# Nanobody design against a Lutibacter arsenate reductase family protein

Target sequence: MKKMYHLKTCDTNRRILKEMDTSGYILQEIKTEPITVIELDELFALTNSYEVLFSRKAKKFKQMDLKNQVLTEKDYRQLILDEYTFLKRPVIINEQEVYVGNTKKRVDINQNIGIKK

Starting nanobody, numbered sequentially along the chain: QVQLVESGGGLVQPGGSLRLSCAASGFSVAVYGMGWFRQDPGKEREFVAALRGFDGSTAYADSVKGRFTISRDNAKNTLYLQMNNPKPEDTAVYYCARYSGSGISDNTKSVTYWGQGTQVTVSS

This is the structural model for those sequences.
Amino acid sequence: MKKMYHLKTCDTNRRILKEMDTSGYILQEIKTEPITVIELDELFALTNSYEVLFSRKAKKFKQMDLKNQVLTEKDYRQLILDEYTFLKRPVIINEQEVYVGNTKKRVDINQNIGIKK
Amino acid sequence: QVQLVESGGGLVQPGGSLRLSCAASGFSVAVYGMGWFRQDPGKEREFVAALRGFDGSTAYADSVKGRFTISRDNAKNTLYLQMNNPKPEDTAVYYCARYSGSGISDNTKSVTYWGQGTQVTVSS
């Protein structure tokens, strides 16, 4: 499956959409169509971590005073489900490969041995 | 491991005040719905107050509105119940509760974790 979670108003996402061949991709704009439980758990199956999907840059992170909290994986999952700005963007799925945020690094779930990036 | 530990119960006079605390571990109180329930011997647990995770909005049982205030301190990972102007009918064991997600409900079946309870006795 080829899919991209993006935010239409994000300059970085707009730049990536211009530079990347998105033919064959399902594009999901996360403000108007927030990530679902099934979709987020599919991402977790690829990343083996909700934290790698979580954005500390969201305004809501400060508003909820989360920097002084010890957050668990289940906490990150719940936060992302409650507020679309907590999902890092873009998140790009190309078959079994996932790319998260502005990084060009892959997060690879095919091995438990040091390949989660 | 989720743990909820209540404290601050005791004897209070009608018209006085008492503050209950619930120290949470294993999760963030900012993320999940949290609540207080109370129980008389031989009865089911009764909803008192709850605070939604995420936006912090509150709900209260009609019998305690205007007298009790639920709040949290995210830095201490602690939930509070401020009990002002308590009445003899407020005498009960008070339980801290965590819901399964950020939502709240007055139904005990929506609670996934309970504390061990703290006794509040309002003298007549």
């Amino acid at each position: 499956m080829k899919k991209m979670y993006h935010l239409k108003t994000c300059d970085t996402n707009r730049r990536i959409l211009k530079e990347m061949d998105t033919s064959g991709y399902i594009l999901q704009e996360i403000k108007t169509e927030p990530i679902t439980v099934i979709e987020l758990d599919e991402l977790f199956a690829l990343t083996n971590s909700y934290e790698v999907l979580f954005s500390r840059k969201a305004k809501k992170f400060k508003q909820m005073d989360l920097k002084n909290q010890v957050l668990t994986e289940k906490d990150y999952r719940q936060l992302i489900l409650d507020e679309y700005t907590f999902l890092k963007r873009p998140v790009i799925i190309n078959e079994q490969e996932v790319y998260v945020g502005n990084t060009k690094k892959r997060v690879d779930i095919n091995q438990n041995i040091g390949i989660k990036k | 491991q989720v743990q909820l530990v209540e404290s601050g119960g005791g004897l209070v006079q009608p018209g006085g005040s008492l503050r209950l605390s619930c120290a949470a571990s294993g999760f963030s109180v900012a993320v999940y719905g949290m609540g207080w329930f109370r129980q008389d011997p031989g009865k089911e647990r009764e909803f008192v107050a709850a605070l939604r995770g995420f936006d912090g909005s509150t709900a209260y049982a009609d019998s305690v509105k205007g007298r009790f205030t639920i709040s949290r301190d995210n830095a201490k990972n602690t939930l509070y119940l401020q009990m002002n102007n308590p009445k003899p009918e407020d005498t009960a064991v008070y339980y801290c509760a965590r819901y399964s997600g950020s939502g709240i409900s007055d139904n005990t079946k929506s609670v996934t974790y309970w504390g061990q309870g703290t006794q509040v006795t309002v003298s007549s």

All structures and binding effects described here are predicted by computation, not measured in the laboratory.

## CDR3 and CDR1 along the target's Asp75 to Asp82 stretch

The first variant is p.Ser102Gly, in CDR3 of the binder, where serine hydrogen-bonds to target Asp82. Once the swap is made, the predicted interaction is weaker than in the starting design, which remains the baseline (the best design so far). The variant cannot be placed reliably on the target. Glycine has no hydroxyl to offer the carboxylate and may also loosen the loop.

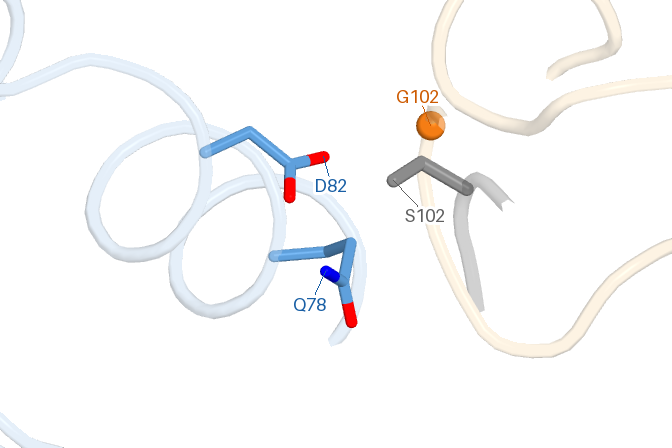
The p.Ser102Gly swap near target Gln78 and Asp82, with the old residue in gray, the new in orange and target residues in blue. Here and below, any dashes link polar atoms that lie close in one sampled model; some don't hold up in repeat predictions, and the text doesn't count them.

In p.Tyr32Trp + p.Gly103Arg, the outgoing CDR1 tyrosine hydrogen-bonds to target Asp75, while the CDR3 glycine has no consistent partner. In silico, affinity declines relative to the baseline, and neither swap is kept. The binding geometry is uncertain, and this variant alone cannot show which swap is responsible.

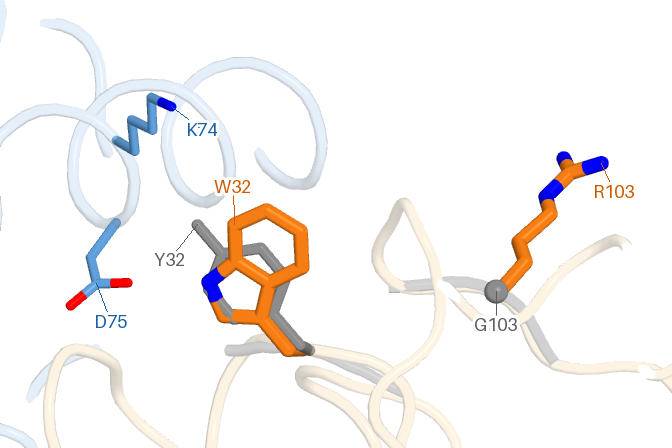
The p.Tyr32Trp + p.Gly103Arg variant overlaid on the baseline pose, with target Lys74 and Asp75.

The swap p.Val31Arg replaces a CDR1 valine that rests against target Asp75, Gln78 and Leu79. With it applied, predicted binding is greatly reduced, so valine stays. No dependable pose emerges. Although arginine could in principle pair with Asp75, it is probably too long and polar for a spot that suits a compact hydrophobic group.

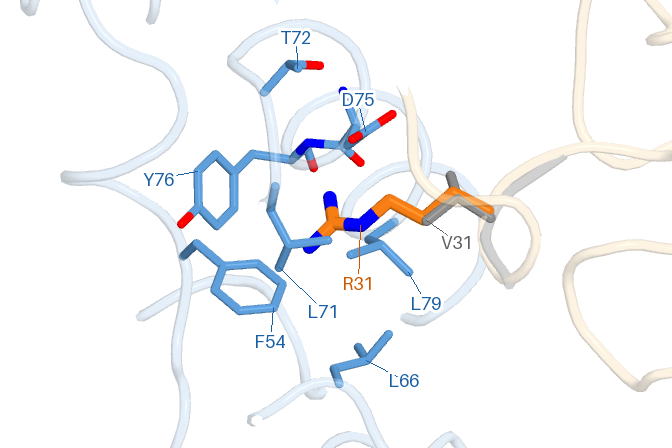
The p.Val31Arg variant overlaid on the baseline pose, with target Phe54, Leu66, Leu71, Asp75 and Leu79 among the residues drawn.

In CDR3, p.Gly101Leu changes a glycine that only grazes target Gln78. Its computed effect on binding is a large reduction, and the swap is dropped. The new contacts are unresolved. There may be no room for leucine, or the loop may need a backbone shape that glycine adopts more easily.

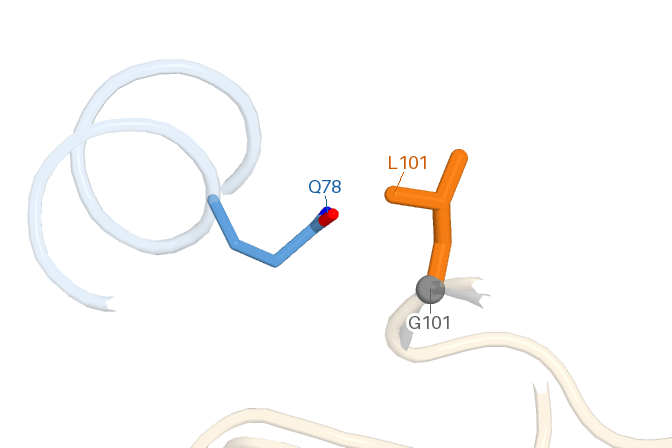
The p.Gly101Leu variant overlaid on the baseline pose, beside target Gln78.

## CDR1 around positions 29 and 30

The swap p.Val29Tyr alters a binder valine with no lasting target contact. The variant's predicted affinity decreases, so it is set aside. Its placement is uncertain, and contacts do not explain the loss. A large ring here might distort CDR1.

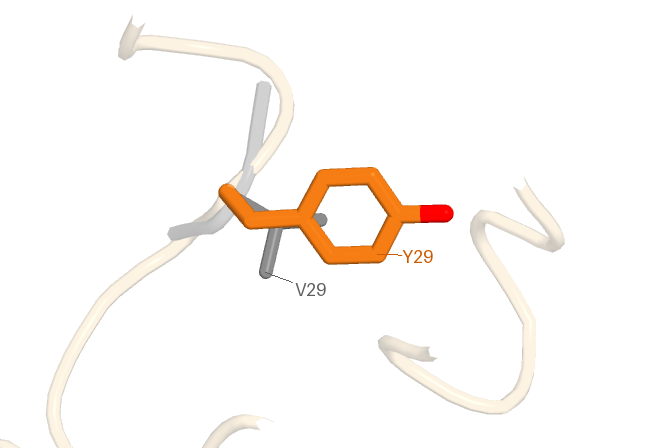
The p.Val29Tyr swap, with no target residue close enough to draw.

Next door, p.Ala30Tyr replaces an alanine that lightly brushes target Met64 and Leu66. Once the swap is made, the modelled interaction is undermined, and alanine is retained. No clear binding arrangement is found, possibly because the rigid ring needs more space than these target residues leave.

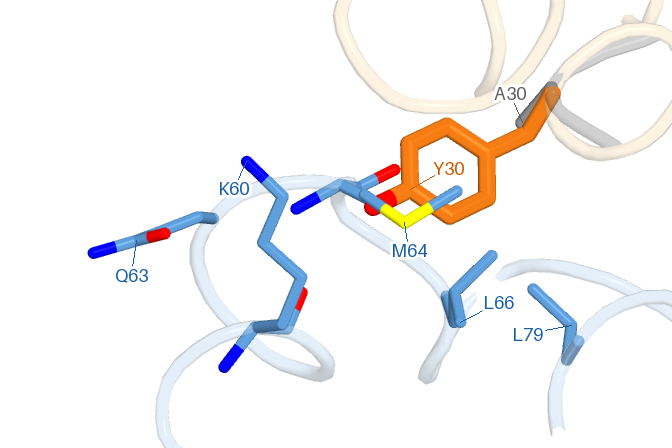
The p.Ala30Tyr variant overlaid on the baseline pose, with target Lys60, Gln63, Met64, Leu66 and Leu79.

The variant p.Val29Ile + p.Tyr32Trp changes both the valine that lacks a regular target partner and the tyrosine bonded to target Asp75. In silico, its affinity falls below that of the baseline, which stands. Without a trustworthy pose, the effect of the slightly larger isoleucine cannot be separated from that of tryptophan.

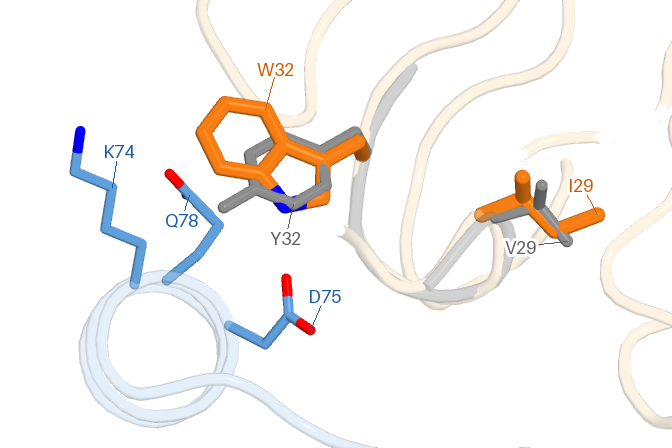
The p.Val29Ile + p.Tyr32Trp variant overlaid on the baseline pose, with target Lys74, Asp75 and Gln78.

## The CDR3 periphery and CDR1 position 32

The pair p.Gly103Arg + p.Thr112Asp changes two CDR3 residues, neither in persistent contact with the target. With both applied, predicted binding is enhanced, and this variant becomes the baseline. Neither new residue engages the target consistently, so direct contacts do not explain the gain. An effect on loop shape is possible, but neither swap can be credited alone.

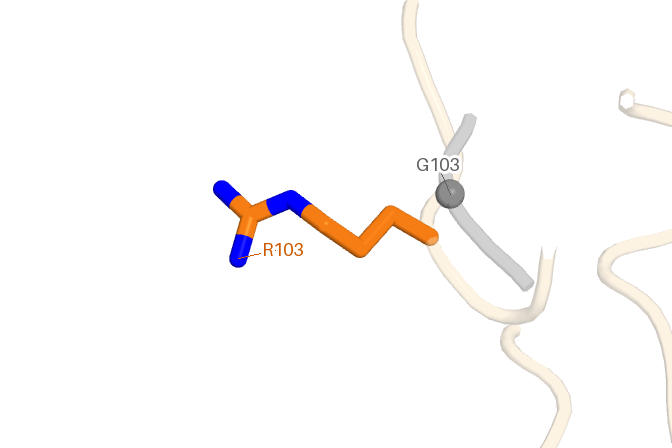
The p.Gly103Arg swap, with no target residue near enough to show.

On this baseline, p.Tyr32Trp is made by itself, replacing a tyrosine that now leans on target Gln78. Its computed effect on binding is a reduction, so tyrosine remains. The complex is too uncertain to assign contacts. The larger indole may fit poorly in this version of the interface.

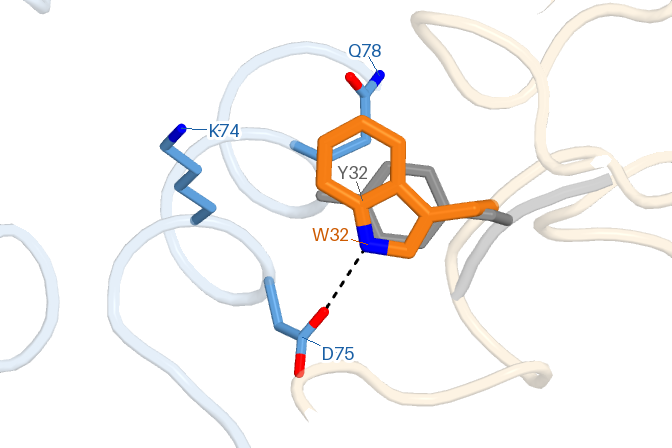
The p.Tyr32Trp swap beside target Lys74, Asp75 and Gln78.

## CDR2 and CDR3 around target Asp82 and Glu83

In CDR2, p.Phe54Tyr adds a hydroxyl to a ring lying against target Lys60, Asp82 and Glu83. The variant's predicted affinity increases, and the swap joins the baseline. Tyr54 keeps the packing against Lys60 and Asp82 and forms a hydrogen bond to Glu83. The gain likely comes from giving that acidic residue a donor while preserving the aromatic surface.

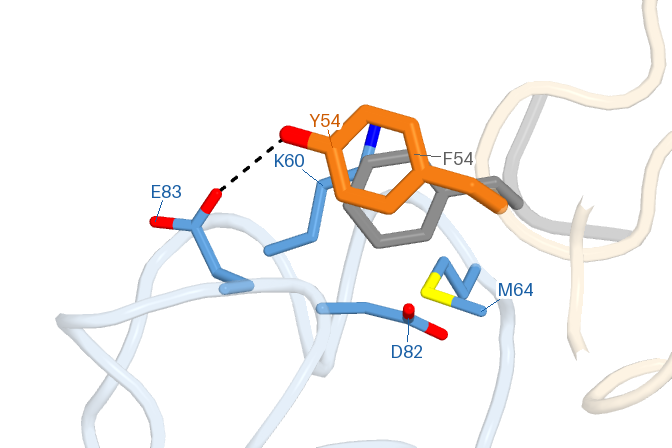
The p.Phe54Tyr swap with target Lys60, Met64, Asp82 and Glu83.

The swap p.Ser102Gly is now made in the Tyr54 background, where the serine still hydrogen-bonds to target Asp82. Once it is made, the predicted interaction is severely undermined, and serine is kept. The variant has no well-defined position on the target. Losses in both backgrounds suggest that the serine's hydrogen bond, or its restraint on the loop, matters.

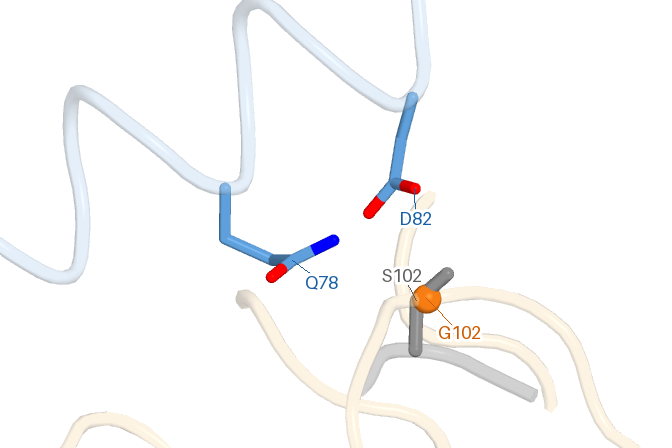
The p.Ser102Gly swap with target Gln78 and Asp82.

The swap p.Tyr54Val replaces the residue that lies against target Lys60 and Asp82 and bonds to Glu83. In silico, affinity declines sharply, so the baseline keeps tyrosine. Valine's contacts cannot be established. It is probably too short to cover the surface that either aromatic ring reaches, and its side chain cannot hydrogen-bond.

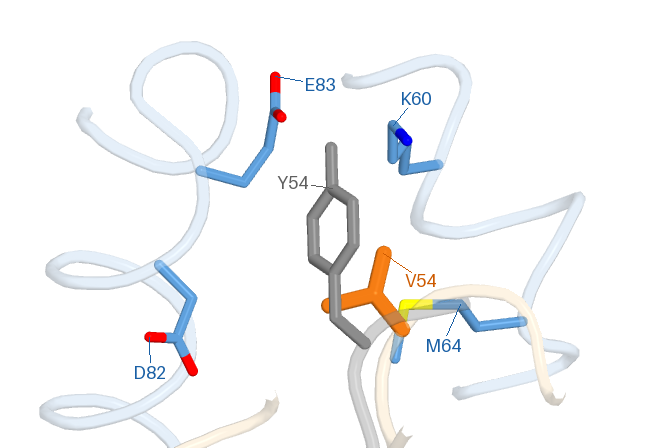
The p.Tyr54Val swap with target Lys60, Met64, Asp82 and Glu83.

## CDR1 against the target's loop and helix

In p.Val31Lys + p.Ser100Met, the outgoing valine nestles against target Asp75, Gln78 and Leu79, and the CDR3 serine just reaches Gln78. With both swaps applied, binding is expected to be much reduced, and neither is carried forward. No reliable complex is obtained. The result echoes p.Val31Arg and suggests that long, charged side chains suit position 31 poorly, though methionine may also contribute.

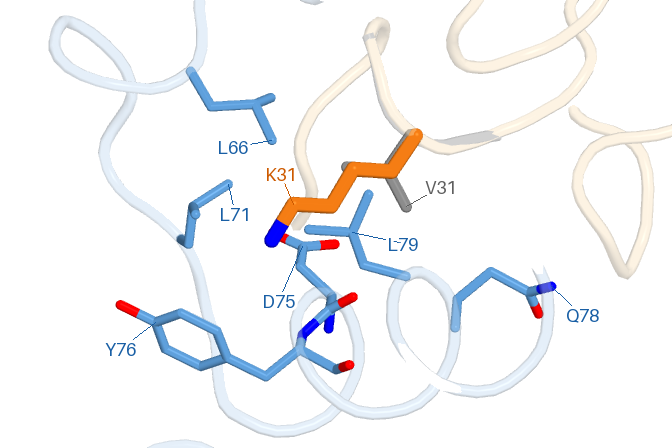
The p.Val31Lys swap overlaid on the baseline pose, with target Leu66, Leu71, Asp75, Tyr76, Gln78 and Leu79.

The swap p.Ala30Met lengthens a side chain in faint contact with target Met64 and Leu66. Judged against the baseline, its modelled effect on binding is a reduction, and alanine stays. Met30 settles against target Met64 and Gln69, but Gln69 loses its hydrogen bonds to binder Ser28 and to the backbone of binder Asn74. The added packing apparently does not repay that loss. As with tyrosine here, extra bulk seems to be the difficulty.

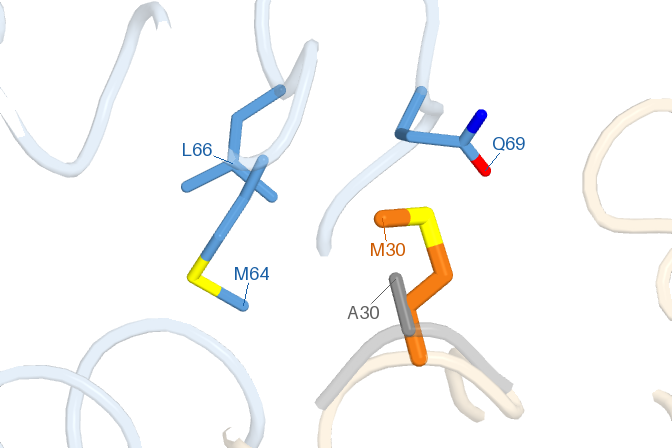
The p.Ala30Met swap with target Met64, Leu66 and Gln69.

The swap p.Tyr32Trp is made on the current baseline, where tyrosine hydrogen-bonds to the backbone of target Lys74 and rests on Gln78. The variant's predicted affinity increases, and it becomes the baseline. Trp32 lies against target Lys74 and Gln78 and hydrogen-bonds to Asp75, plausibly combining a broad ring surface with the indole NH as donor.

The same single swap was unfavorable on a baseline that differed only in having Phe54. Binder Tyr54 may therefore seat the nanobody in a way that accommodates tryptophan, although the contacts do not establish how.

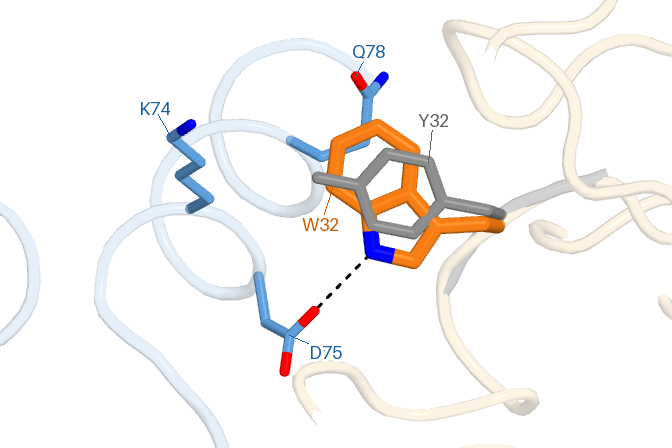
The p.Tyr32Trp swap with target Lys74, Asp75 and Gln78.

## The whole interface

The best design overall carries p.Tyr32Trp + p.Phe54Tyr + p.Gly103Arg + p.Thr112Asp. It is predicted to bind far better than the starting nanobody, with moderate confidence in the modelled interface.

Final sequence: QVQLVESGGGLVQPGGSLRLSCAASGFSVAVWGMGWFRQDPGKEREFVAALRGYDGSTAYADSVKGRFTISRDNAKNTLYLQMNNPKPEDTAVYYCARYSGSRISDNTKSVDYWGQGTQVTVSS

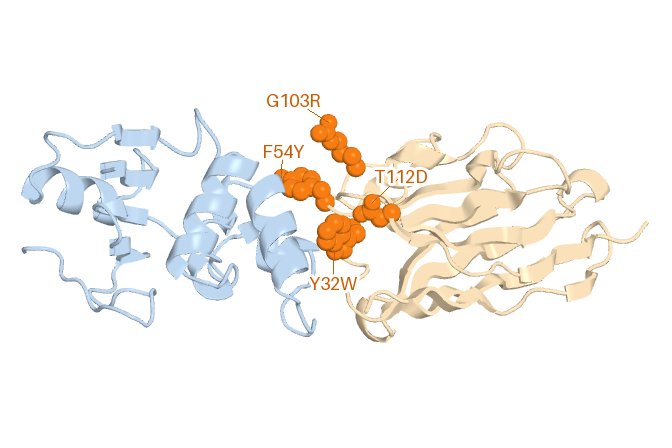
The final complex, with the target in pale blue, the binder in pale orange and side chains that differ from the start as orange spheres.

The predictions favor a binder that meets the target's acidic residues with neutral hydrogen-bond donors: Trp32 for Asp75, Ser102 for Asp82 and Tyr54 for Glu83. Binder position 54 does best with a hydroxyl-bearing aromatic ring, and tryptophan at 32 is favored only in the background containing Tyr54. Position 31 suits a compact hydrophobic valine beside target Leu79. A small residue at 30 appears to let binder Ser28 and Asn74 keep their bonds to target Gln69, while the Ser28 backbone also bonds to Asp75. Binder Arg103 and Asp112 are favored as a pair, without a clear structural reason.

On the binder, the predictions argue against long, positively charged side chains at 31, bulky ones at 29, 30 or 101, glycine at 102, and loss of the ring at 54.